The target was a bacterial flagellar FlbD family protein.

Target sequence: MIKVTRFNGEEFVINCDLIEHVEHTPDTVITLTNGHRFVVKESVDEVIGRVLLFKKSIYQFGSNE

Starting antibody Fv, with heavy (HC) and light (LC) chains each numbered sequentially: VH: EVQLVQSGAEVKKPGESLKISCKGSGYTDTDYFIGWVRQMPGKGLEWMGDIHLGNSRTDYSEKFKVQVTISADKSISTAYLQWSSLKASDTAMYYCARLDAAHLLALAYWGQGTLVTVSS VL: DIVMTQTPLSLSVTPGQPASISCRSSQSLEELFGYKFLHWYLQKPGQSPQLLIYEVSKRAEGVPDRFSGSGSGTDFTLKISRVEAEDVGVYYCMQNQDVLLTFGQGTKVEIK

Backbone model:
Amino acid sequence: MIKVTRFNGEEFVINCDLIEHVEHTPDTVITLTNGHRFVVKESVDEVIGRVLLFKKSIYQFGSNE
Amino acid sequence: EVQLVQSGAEVKKPGESLKISCKGSGYTDTDYFIGWVRQMPGKGLEWMGDIHLGNSRTDYSEKFKVQVTISADKSISTAYLQWSSLKASDTAMYYCARLDAAHLLALAYWGQGTLVTVSS
Amino acid sequence: DIVMTQTPLSLSVTPGQPASISCRSSQSLEELFGYKFLHWYLQKPGQSPQLLIYEVSKRAEGVPDRFSGSGSGTDFTLKISRVEAEDVGVYYCMQNQDVLLTFGQGTKVEIK
């Protein structure tokens, strides 16, 4: 799960497992696998970094490490 | 600016314990990992493991899993690398590095290193 | 663990000549929304490692454009178009796709 911000300042949370692609056109647009699209204030790199950090932080939950 | 400052060089004897530190500054959040990297004299870089500052989730390389303990104190933005009983083969340079979202988990920030010398 | 294998392990270069370093992963490295999990670091003599190239081909802040990276899948290359004295040191590739990061063995670059 990652938190992102609409241009009106409203924060919302996205299930990052449902993200299909993230584009710069010139705003950052997140497209979900269900076809829903969101324009966010965060840069493409900021969105990707939040996804990477989240995936790393939860990887352990179900493993014997 | 983000900085990682490590504790000073150590000269130890086999069998002694040791805890070295990596203190971060220039930021206030705890949603990042600190990793530890070993470099034996004249050798390459080896990833030892890491810890999430905020929740203390730890992951160890299999090679180091029994050899060291990685811990953190988020109240002072500090991660630790610890041995209960040092061996001569633990003589190495130890670096810490930061994994955060802003740098896409690439290692943009490194500590200055802590030289640990273990000799009888 | 993903094993990273660098060749050559040592490279002696005449100043002003090109250099090329290969890095091969034991399994194909994936991409995530265009993010690439292969990075290069330079450790100059007596210094901590520093980020040189990230995501295969992107230069870190302050890195000269004589450094370039390329590759995909299992095969990656770092090139220096004209080696200068300040480029001496040990170059490491690194993957961050797995929970545990792994480095290549390092390539020592010297001026002859």
């Amino acid at each position: 799960m990652i938190k992102v911000t609409r241009f009106n300042g409203e924060e919302f949370v996205i299930n990052c497992d449902l993200i299909e692609h993230v584009e710069h056109t010139p705003d950052t647009v997140i497209t979900l696998t269900n076809g829903h699209r969101f324009v966010v204030k965060e840069s493409v790199d900021e969105v990707i970094g939040r996804v990477l950090l989240f995936k790393k932080s939860i990887y352990q939950f179900g493993s014997n490490e | 600016e983000v900085q990682l400052v490590q504790s000073g060089a150590e000269v130890k004897k086999p069998g002694e314990s040791l805890k070295i530190s990596c203190k971060g500054s220039g930021y206030t959040d705890t949603d990042y990992f600190i990793g530890w990297v070993r470099q034996m004299p004249g050798k390459g870089l080896e990833w030892m493991g890491d810890i999430h500052l905020g929740n203390s989730r730890t992951d160890y390389s299999e090679k180091f899993k029994v050899q060291v303990t990685i811990s953190a104190d988020k109240s002072i933005s500090t991660a630790y690398l610890q041995w209960s009983s040092l061996k001569a083969s633990d003589t190495a340079m130890y670096y810490c590095a930061r994994l955060d979202a802003a740098h896409l988990l690439a290692l943009a920030y490194w500590g200055q290193g802590t030289l640990v010398t273990v000799s009888s | 663990d993903i094993v990273m294998t660098q060749t050559p392990l040592s490279l002696s270069v005449t100043p002003g000549q090109p250099a090329s370093i290969s890095c091969r992963s034991s399994q194909s490295l994936e991409e995530l929304f265009g993010y690439k999990f292969l990075h290069w670091y330079l450790q100059k003599p007596g210094q901590s490692p520093q980020l040189l190239i990230y995501e295969v081909s992107k230069r870190a802040e302050g890195v000269p454009d004589r450094f370039s990276g390329s590759g995909s899948g299992t095969d990656f290359t770092l090139k220096i178009s004209r080696v200068e004295a300040e480029d001496v040191g040990v170059y490491y590739c690194m993957q961050n796709q797995d929970v545990l990061l792994t480095f290549g063995q390092g390539t020592k670059v010297e001026i002859k």

Nothing was measured at the bench; every structure and every effect on binding was predicted by a model.

The first design changed Y to W at LC position 35, in CDR-L1, and the predicted consequence was that binding was preserved. LC Y35 had rested against target I48 and L52, whereas the tryptophan kept only I48. The pose shifted, giving CDR-H2 new contacts with target K56 and S57 while others with L52, L53 and K56 were lost. These changes may have offset each other, and the starting sequence remained the parent.

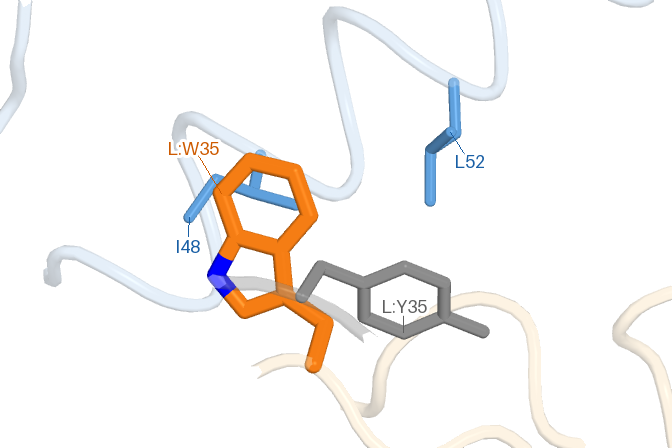
Y to W at LC position 35 beside target I48 and L52, with the old side chain in gray, the new one in orange and target residues in blue. Here and below, any dashes link polar atoms that lie close in one sampled model; a bond that most other predictions lack is treated as absent in the text.

Our model estimated that A to I at HC position 101, in CDR-H3, diminished binding. The alanine had sat against G49 and R50 on the target helix, and with isoleucine the complex could not be placed reliably. A glycine lets a partner come very close to the helix backbone, so there was probably too little room for a branched side chain. The alanine stayed.

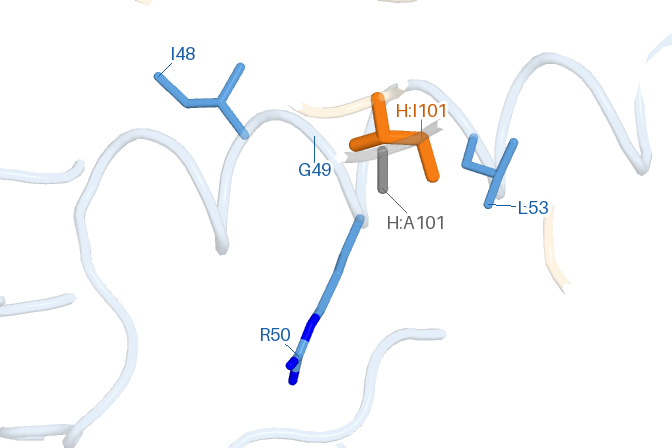
A to I at HC position 101, laid onto the parent's pose, with target I48, G49, R50 and L53.

Should L to A be made at HC position 99, also in CDR-H3, recognition of the target was expected to continue unaltered. Alanine gave up the leucine's contact with target K56, and LC V99 lost target Y59. In exchange, HC H52 and HC N55 engaged target S57, and LC K58 formed a salt bridge with target D45, which may have compensated. The mutation was not carried forward.

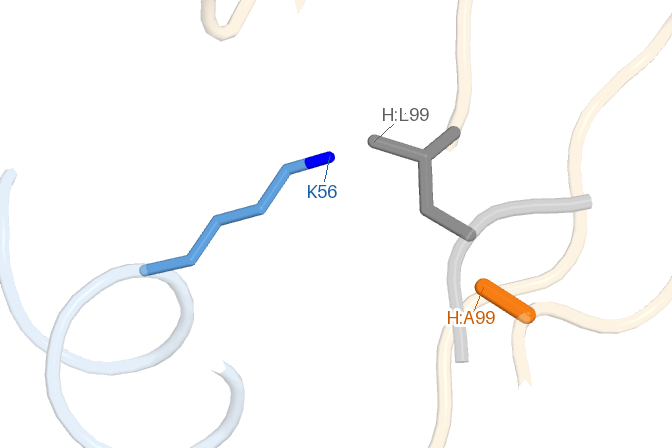
L to A at HC position 99, with target K56.

For the design carrying A to W at HC position 101, the modelled association was disfavored relative to the parent. The alanine's fit against target G49 and R50 gave way to a complex with no dependable arrangement. As with isoleucine, the likely trouble was bulk in a space suited to a methyl group, and the parent was kept.

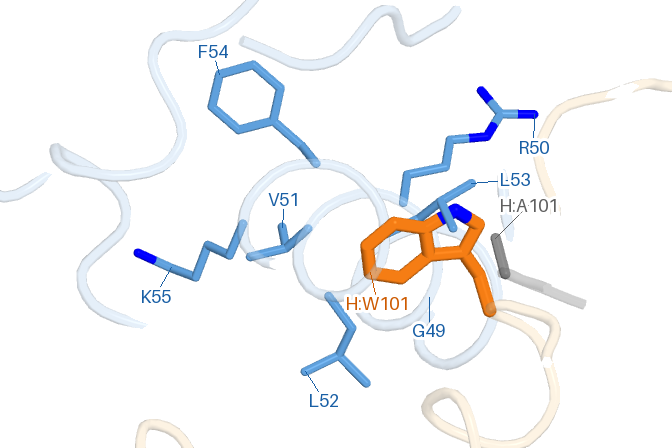
A to W at HC position 101, laid onto the parent's pose, with the target stretch from G49 to K55.

The L to G mutation at HC position 105, in CDR-H3, boosted predicted affinity. Leucine had lain against target L52, L53 and K56, while glycine only grazed the two leucines. However, HC L99 now reached target L53, HC H52 met target S57, and HC R57 hydrogen-bonded to the backbone of target Y59. HC D31 lost target L53 and LC F33 lost target I19, but an unfavorable approach of LC E55 to the similarly charged target D45 also disappeared. Removing the side chain plausibly let the surrounding loops settle better against the helix. This design became the parent.

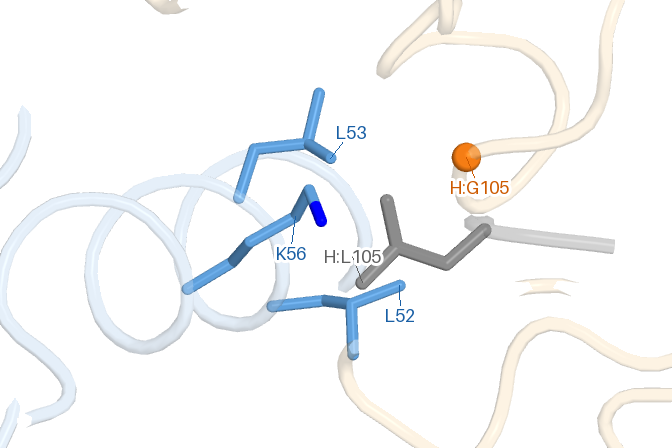
L to G at HC position 105, with target L52, L53 and K56.

Next came K to T at LC position 36, in CDR-L1, and the computed consequence was stronger binding. Neither residue made a consistent contact with the target, so the contacts did not explain the gain. The threonine was carried forward.

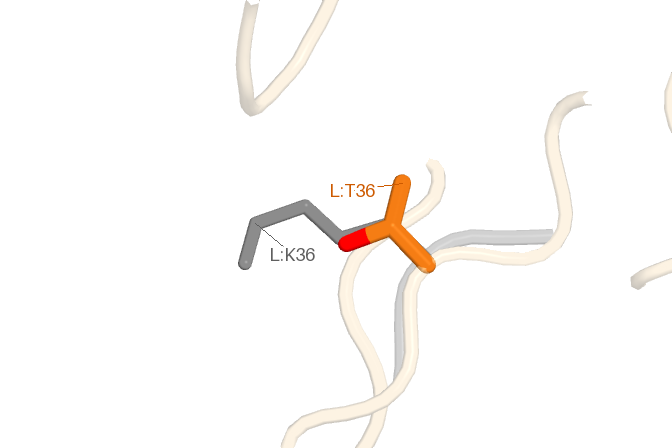
K to T at LC position 36, with no target residue near enough to be drawn.

By the model's estimate, R to L at HC position 57, in CDR-H2, diminished binding. Arginine had hydrogen-bonded to the backbone of target K56 and Y59, near the end of the helix, and leaned on S57 and Y59. Leucine touched target S57 and Q60, but its side chain could donate no hydrogen bonds, and HC H52 and HC N55 also lost their hold on S57. This stretch of backbone seemed to need a polar partner, and the arginine stayed.

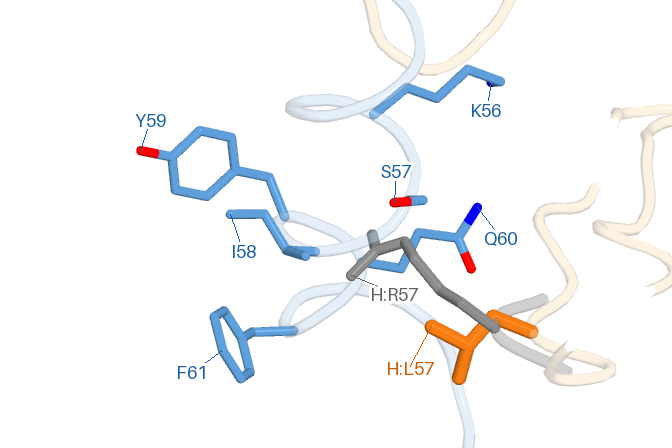
R to L at HC position 57, with the target stretch from K56 to F61.

With G to R at HC position 105, recognition was expected to deteriorate sharply. Arginine made full contact with target L52 and L53, which glycine had only brushed, but it brought bulk and a charge to a hydrophobic surface. Since leucine had also fared worse than glycine, the position probably had little useful room, and burying a charge may have added to the cost. Glycine was retained.

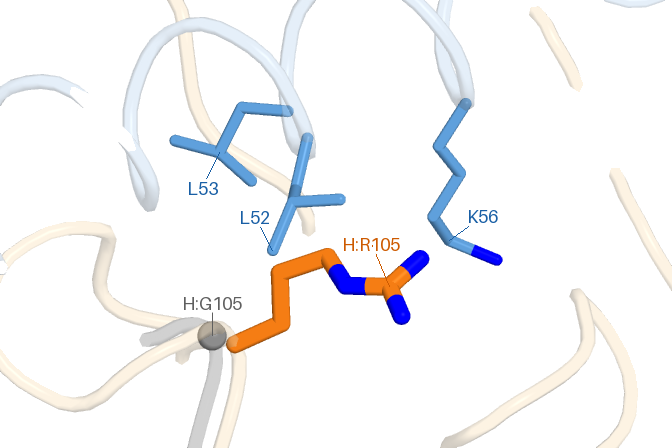
G to R at HC position 105, with target L52, L53 and K56.

For the design with A to Q at HC position 101, predicted association was strongly disfavored relative to the parent. Glutamine kept the contacts with target G49 and R50, reached L53 and added a hydrogen bond to R50, so the contacts alone did not account for the loss. Together with isoleucine and tryptophan, it suggested that larger residues hindered the close approach of CDR-H3 whatever their polarity. The parent was unchanged.

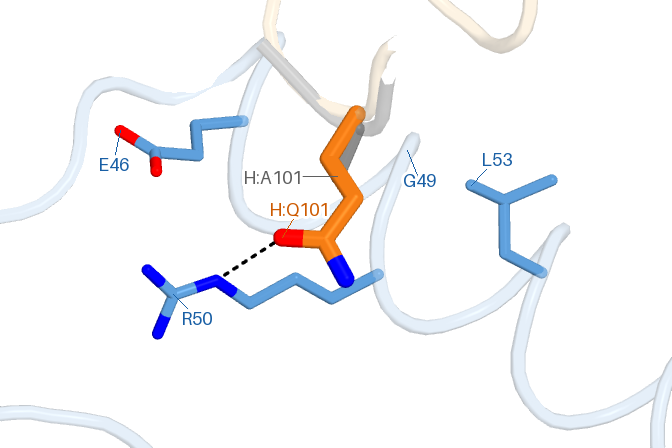
A to Q at HC position 101, with target E46, G49, R50 and L53.

The L to W mutation at HC position 99 severely compromised predicted affinity. Leucine had touched target L53 and K56, and tryptophan added L52. Alanine had been tolerated here in an earlier parent, so the problem was more likely crowding by the rigid indole than a strict need for leucine. The mutation was dropped.

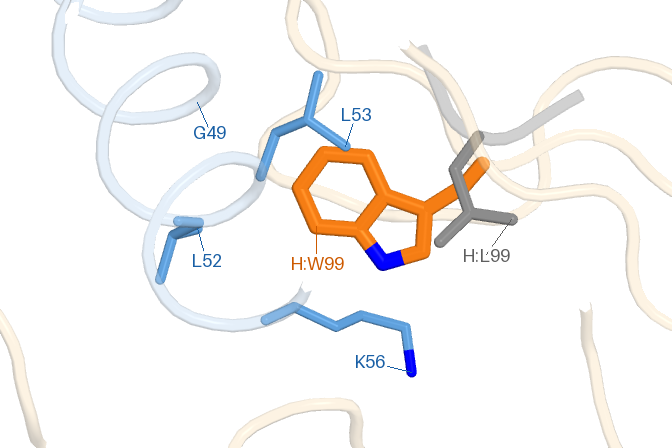
L to W at HC position 99, with target G49, L52, L53 and K56.

Changing F to L at LC position 37, in CDR-L1, had little consequence for modelled binding. Both side chains lay against target L52, suggesting that this contact needed hydrophobic surface more than an aromatic ring. The parent kept its phenylalanine.

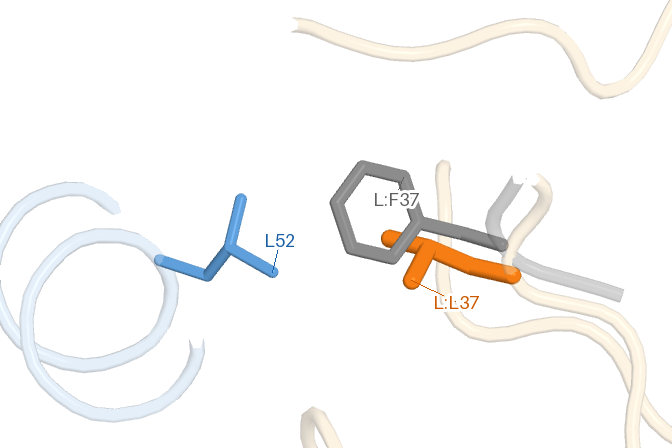
F to L at LC position 37, with target L52.

Our model estimated that F to D at HC position 33, in CDR-H1, greatly diminished binding. The ring had covered target L53, K56 and S57, whereas aspartate made no lasting contact. A short, charged side chain presumably could not replace a broad nonpolar face against this turn of the helix, and the phenylalanine stayed.

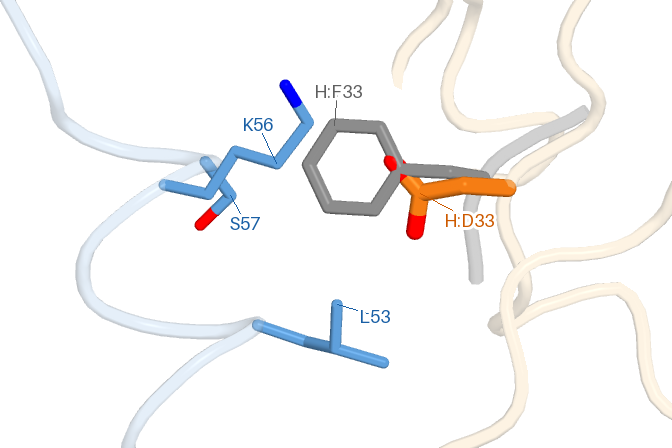
F to D at HC position 33, with target L53, K56 and S57.

Should D to W be made at HC position 50, in CDR-H2, recognition was predicted to deteriorate. The aspartate's salt bridge with target K56 became simple packing against the lysine. New backbone hydrogen bonds linked HC R57 to target S57 and LC D98 to target K56, but HC R57 stopped packing against target S57 and Y59. The charge pair was apparently worth more than what replaced it, and the aspartate was kept.

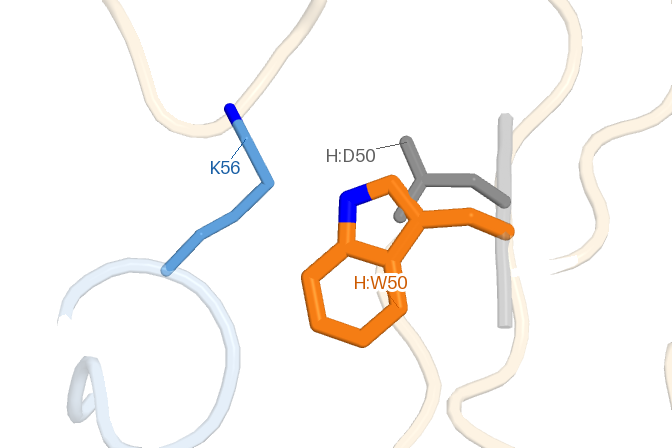
D to W at HC position 50, with target K56.

For the design carrying D to F at HC position 59, in CDR-H2, computed association was favored over the parent. This aspartate had also formed a salt bridge with target K56. Phenylalanine lay against that lysine and reached Y59 and F61 in the target loop beyond the helix. LC V99 gained packing with target K56, while HC R57 lost its packing with target Y59. With HC D50 still there to balance the lysine's charge, this position was probably better spent on the aromatic pair. This design became the parent.

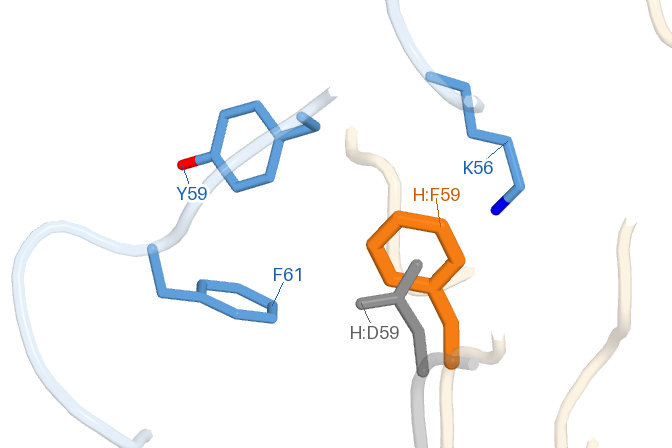
D to F at HC position 59, with target K56, Y59 and F61.

The E to Y mutation at LC position 31, in CDR-L1, raised predicted affinity. Glutamate had found no stable partner on the target, but tyrosine settled against target L52, and neighboring LC L32 gained a contact with target K55. The ring likely extended the nonpolar cover that this loop gave the helix. It was carried forward.

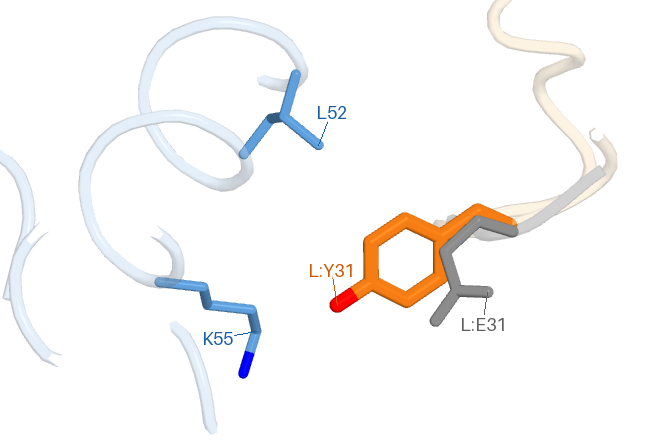
E to Y at LC position 31, with target L52 and K55.

The predicted consequence of L to I at HC position 104, in CDR-H3, was that binding stayed about the same. Both isomers touched target D45 and I48, so the site seemed indifferent to where the side chain branched. Leucine remained.

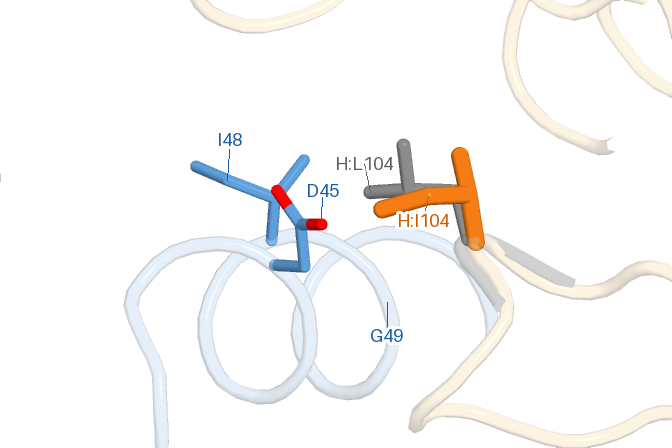
L to I at HC position 104, with target D45, I48 and G49.

The model estimated that T to D at HC position 30, in CDR-H1, left binding essentially unchanged. Neither residue engaged the target consistently, so the new charge presumably had little to act on. The parent kept its threonine.

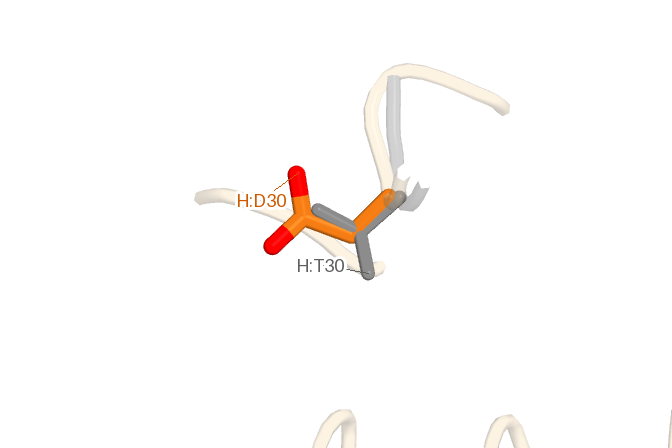
T to D at HC position 30, with no target residue near enough to be drawn.

With A to R at HC position 102, in CDR-H3, recognition was expected to continue much as before. Arginine touched target E46 as alanine had, but formed no salt bridge despite the opposite charges. The long side chain may have stayed largely in solvent, and it was not adopted.

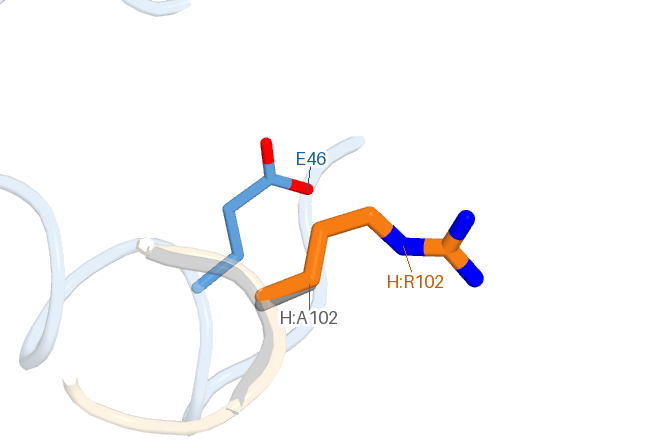
A to R at HC position 102, with target E46.

The best design overall combined L to G at HC position 105, K to T at LC position 36, D to F at HC position 59 and E to Y at LC position 31. It was predicted to bind far better than the start, and its interface was modelled with confidence.

Final sequence: VH: EVQLVQSGAEVKKPGESLKISCKGSGYTDTDYFIGWVRQMPGKGLEWMGDIHLGNSRTFYSEKFKVQVTISADKSISTAYLQWSSLKASDTAMYYCARLDAAHLGALAYWGQGTLVTVSS VL: DIVMTQTPLSLSVTPGQPASISCRSSQSLEYLFGYTFLHWYLQKPGQSPQLLIYEVSKRAEGVPDRFSGSGSGTDFTLKISRVEAEDVGVYYCMQNQDVLLTFGQGTKVEIK

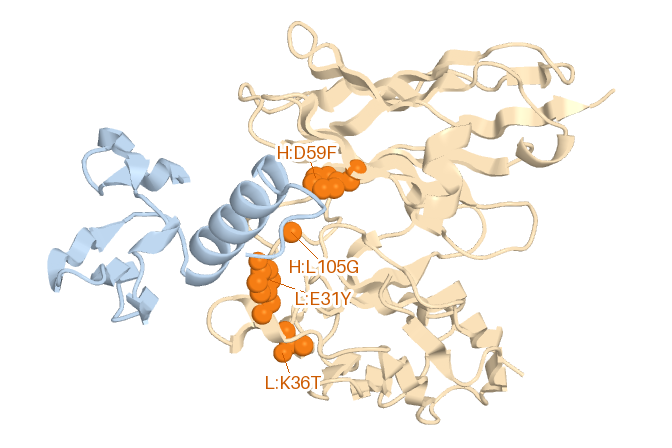
The whole final complex, with the target in pale blue, the binder in pale orange and the side chains that differ from the start as orange spheres.

Taken together, the predictions favored a binder that lay close along the target helix from D45 to S57 and reached Y59 and F61 beyond it. Around target K56, they favored an aromatic ring at HC position 33, an acid at HC position 50 for the salt bridge, an arginine at HC position 57 to hydrogen-bond to the backbone, and an aromatic at HC position 59 to meet the target's two rings. Over target I48 and L52, they favored hydrophobic cover, including tyrosine at LC position 31, and tolerated conservative exchanges at LC positions 35 and 37 and HC position 104. Threonine was preferred to lysine at LC position 36 for no evident structural reason.

Where CDR-H3 faced the helix, the predictions favored restraint: alanine at HC position 101, glycine at HC position 105 and nothing as large as tryptophan at HC position 99. The things to avoid were extra bulk at those three sites, even when it added contacts, an acid in place of the HC F33 ring, and hydrophobic replacements for HC D50 or HC R57.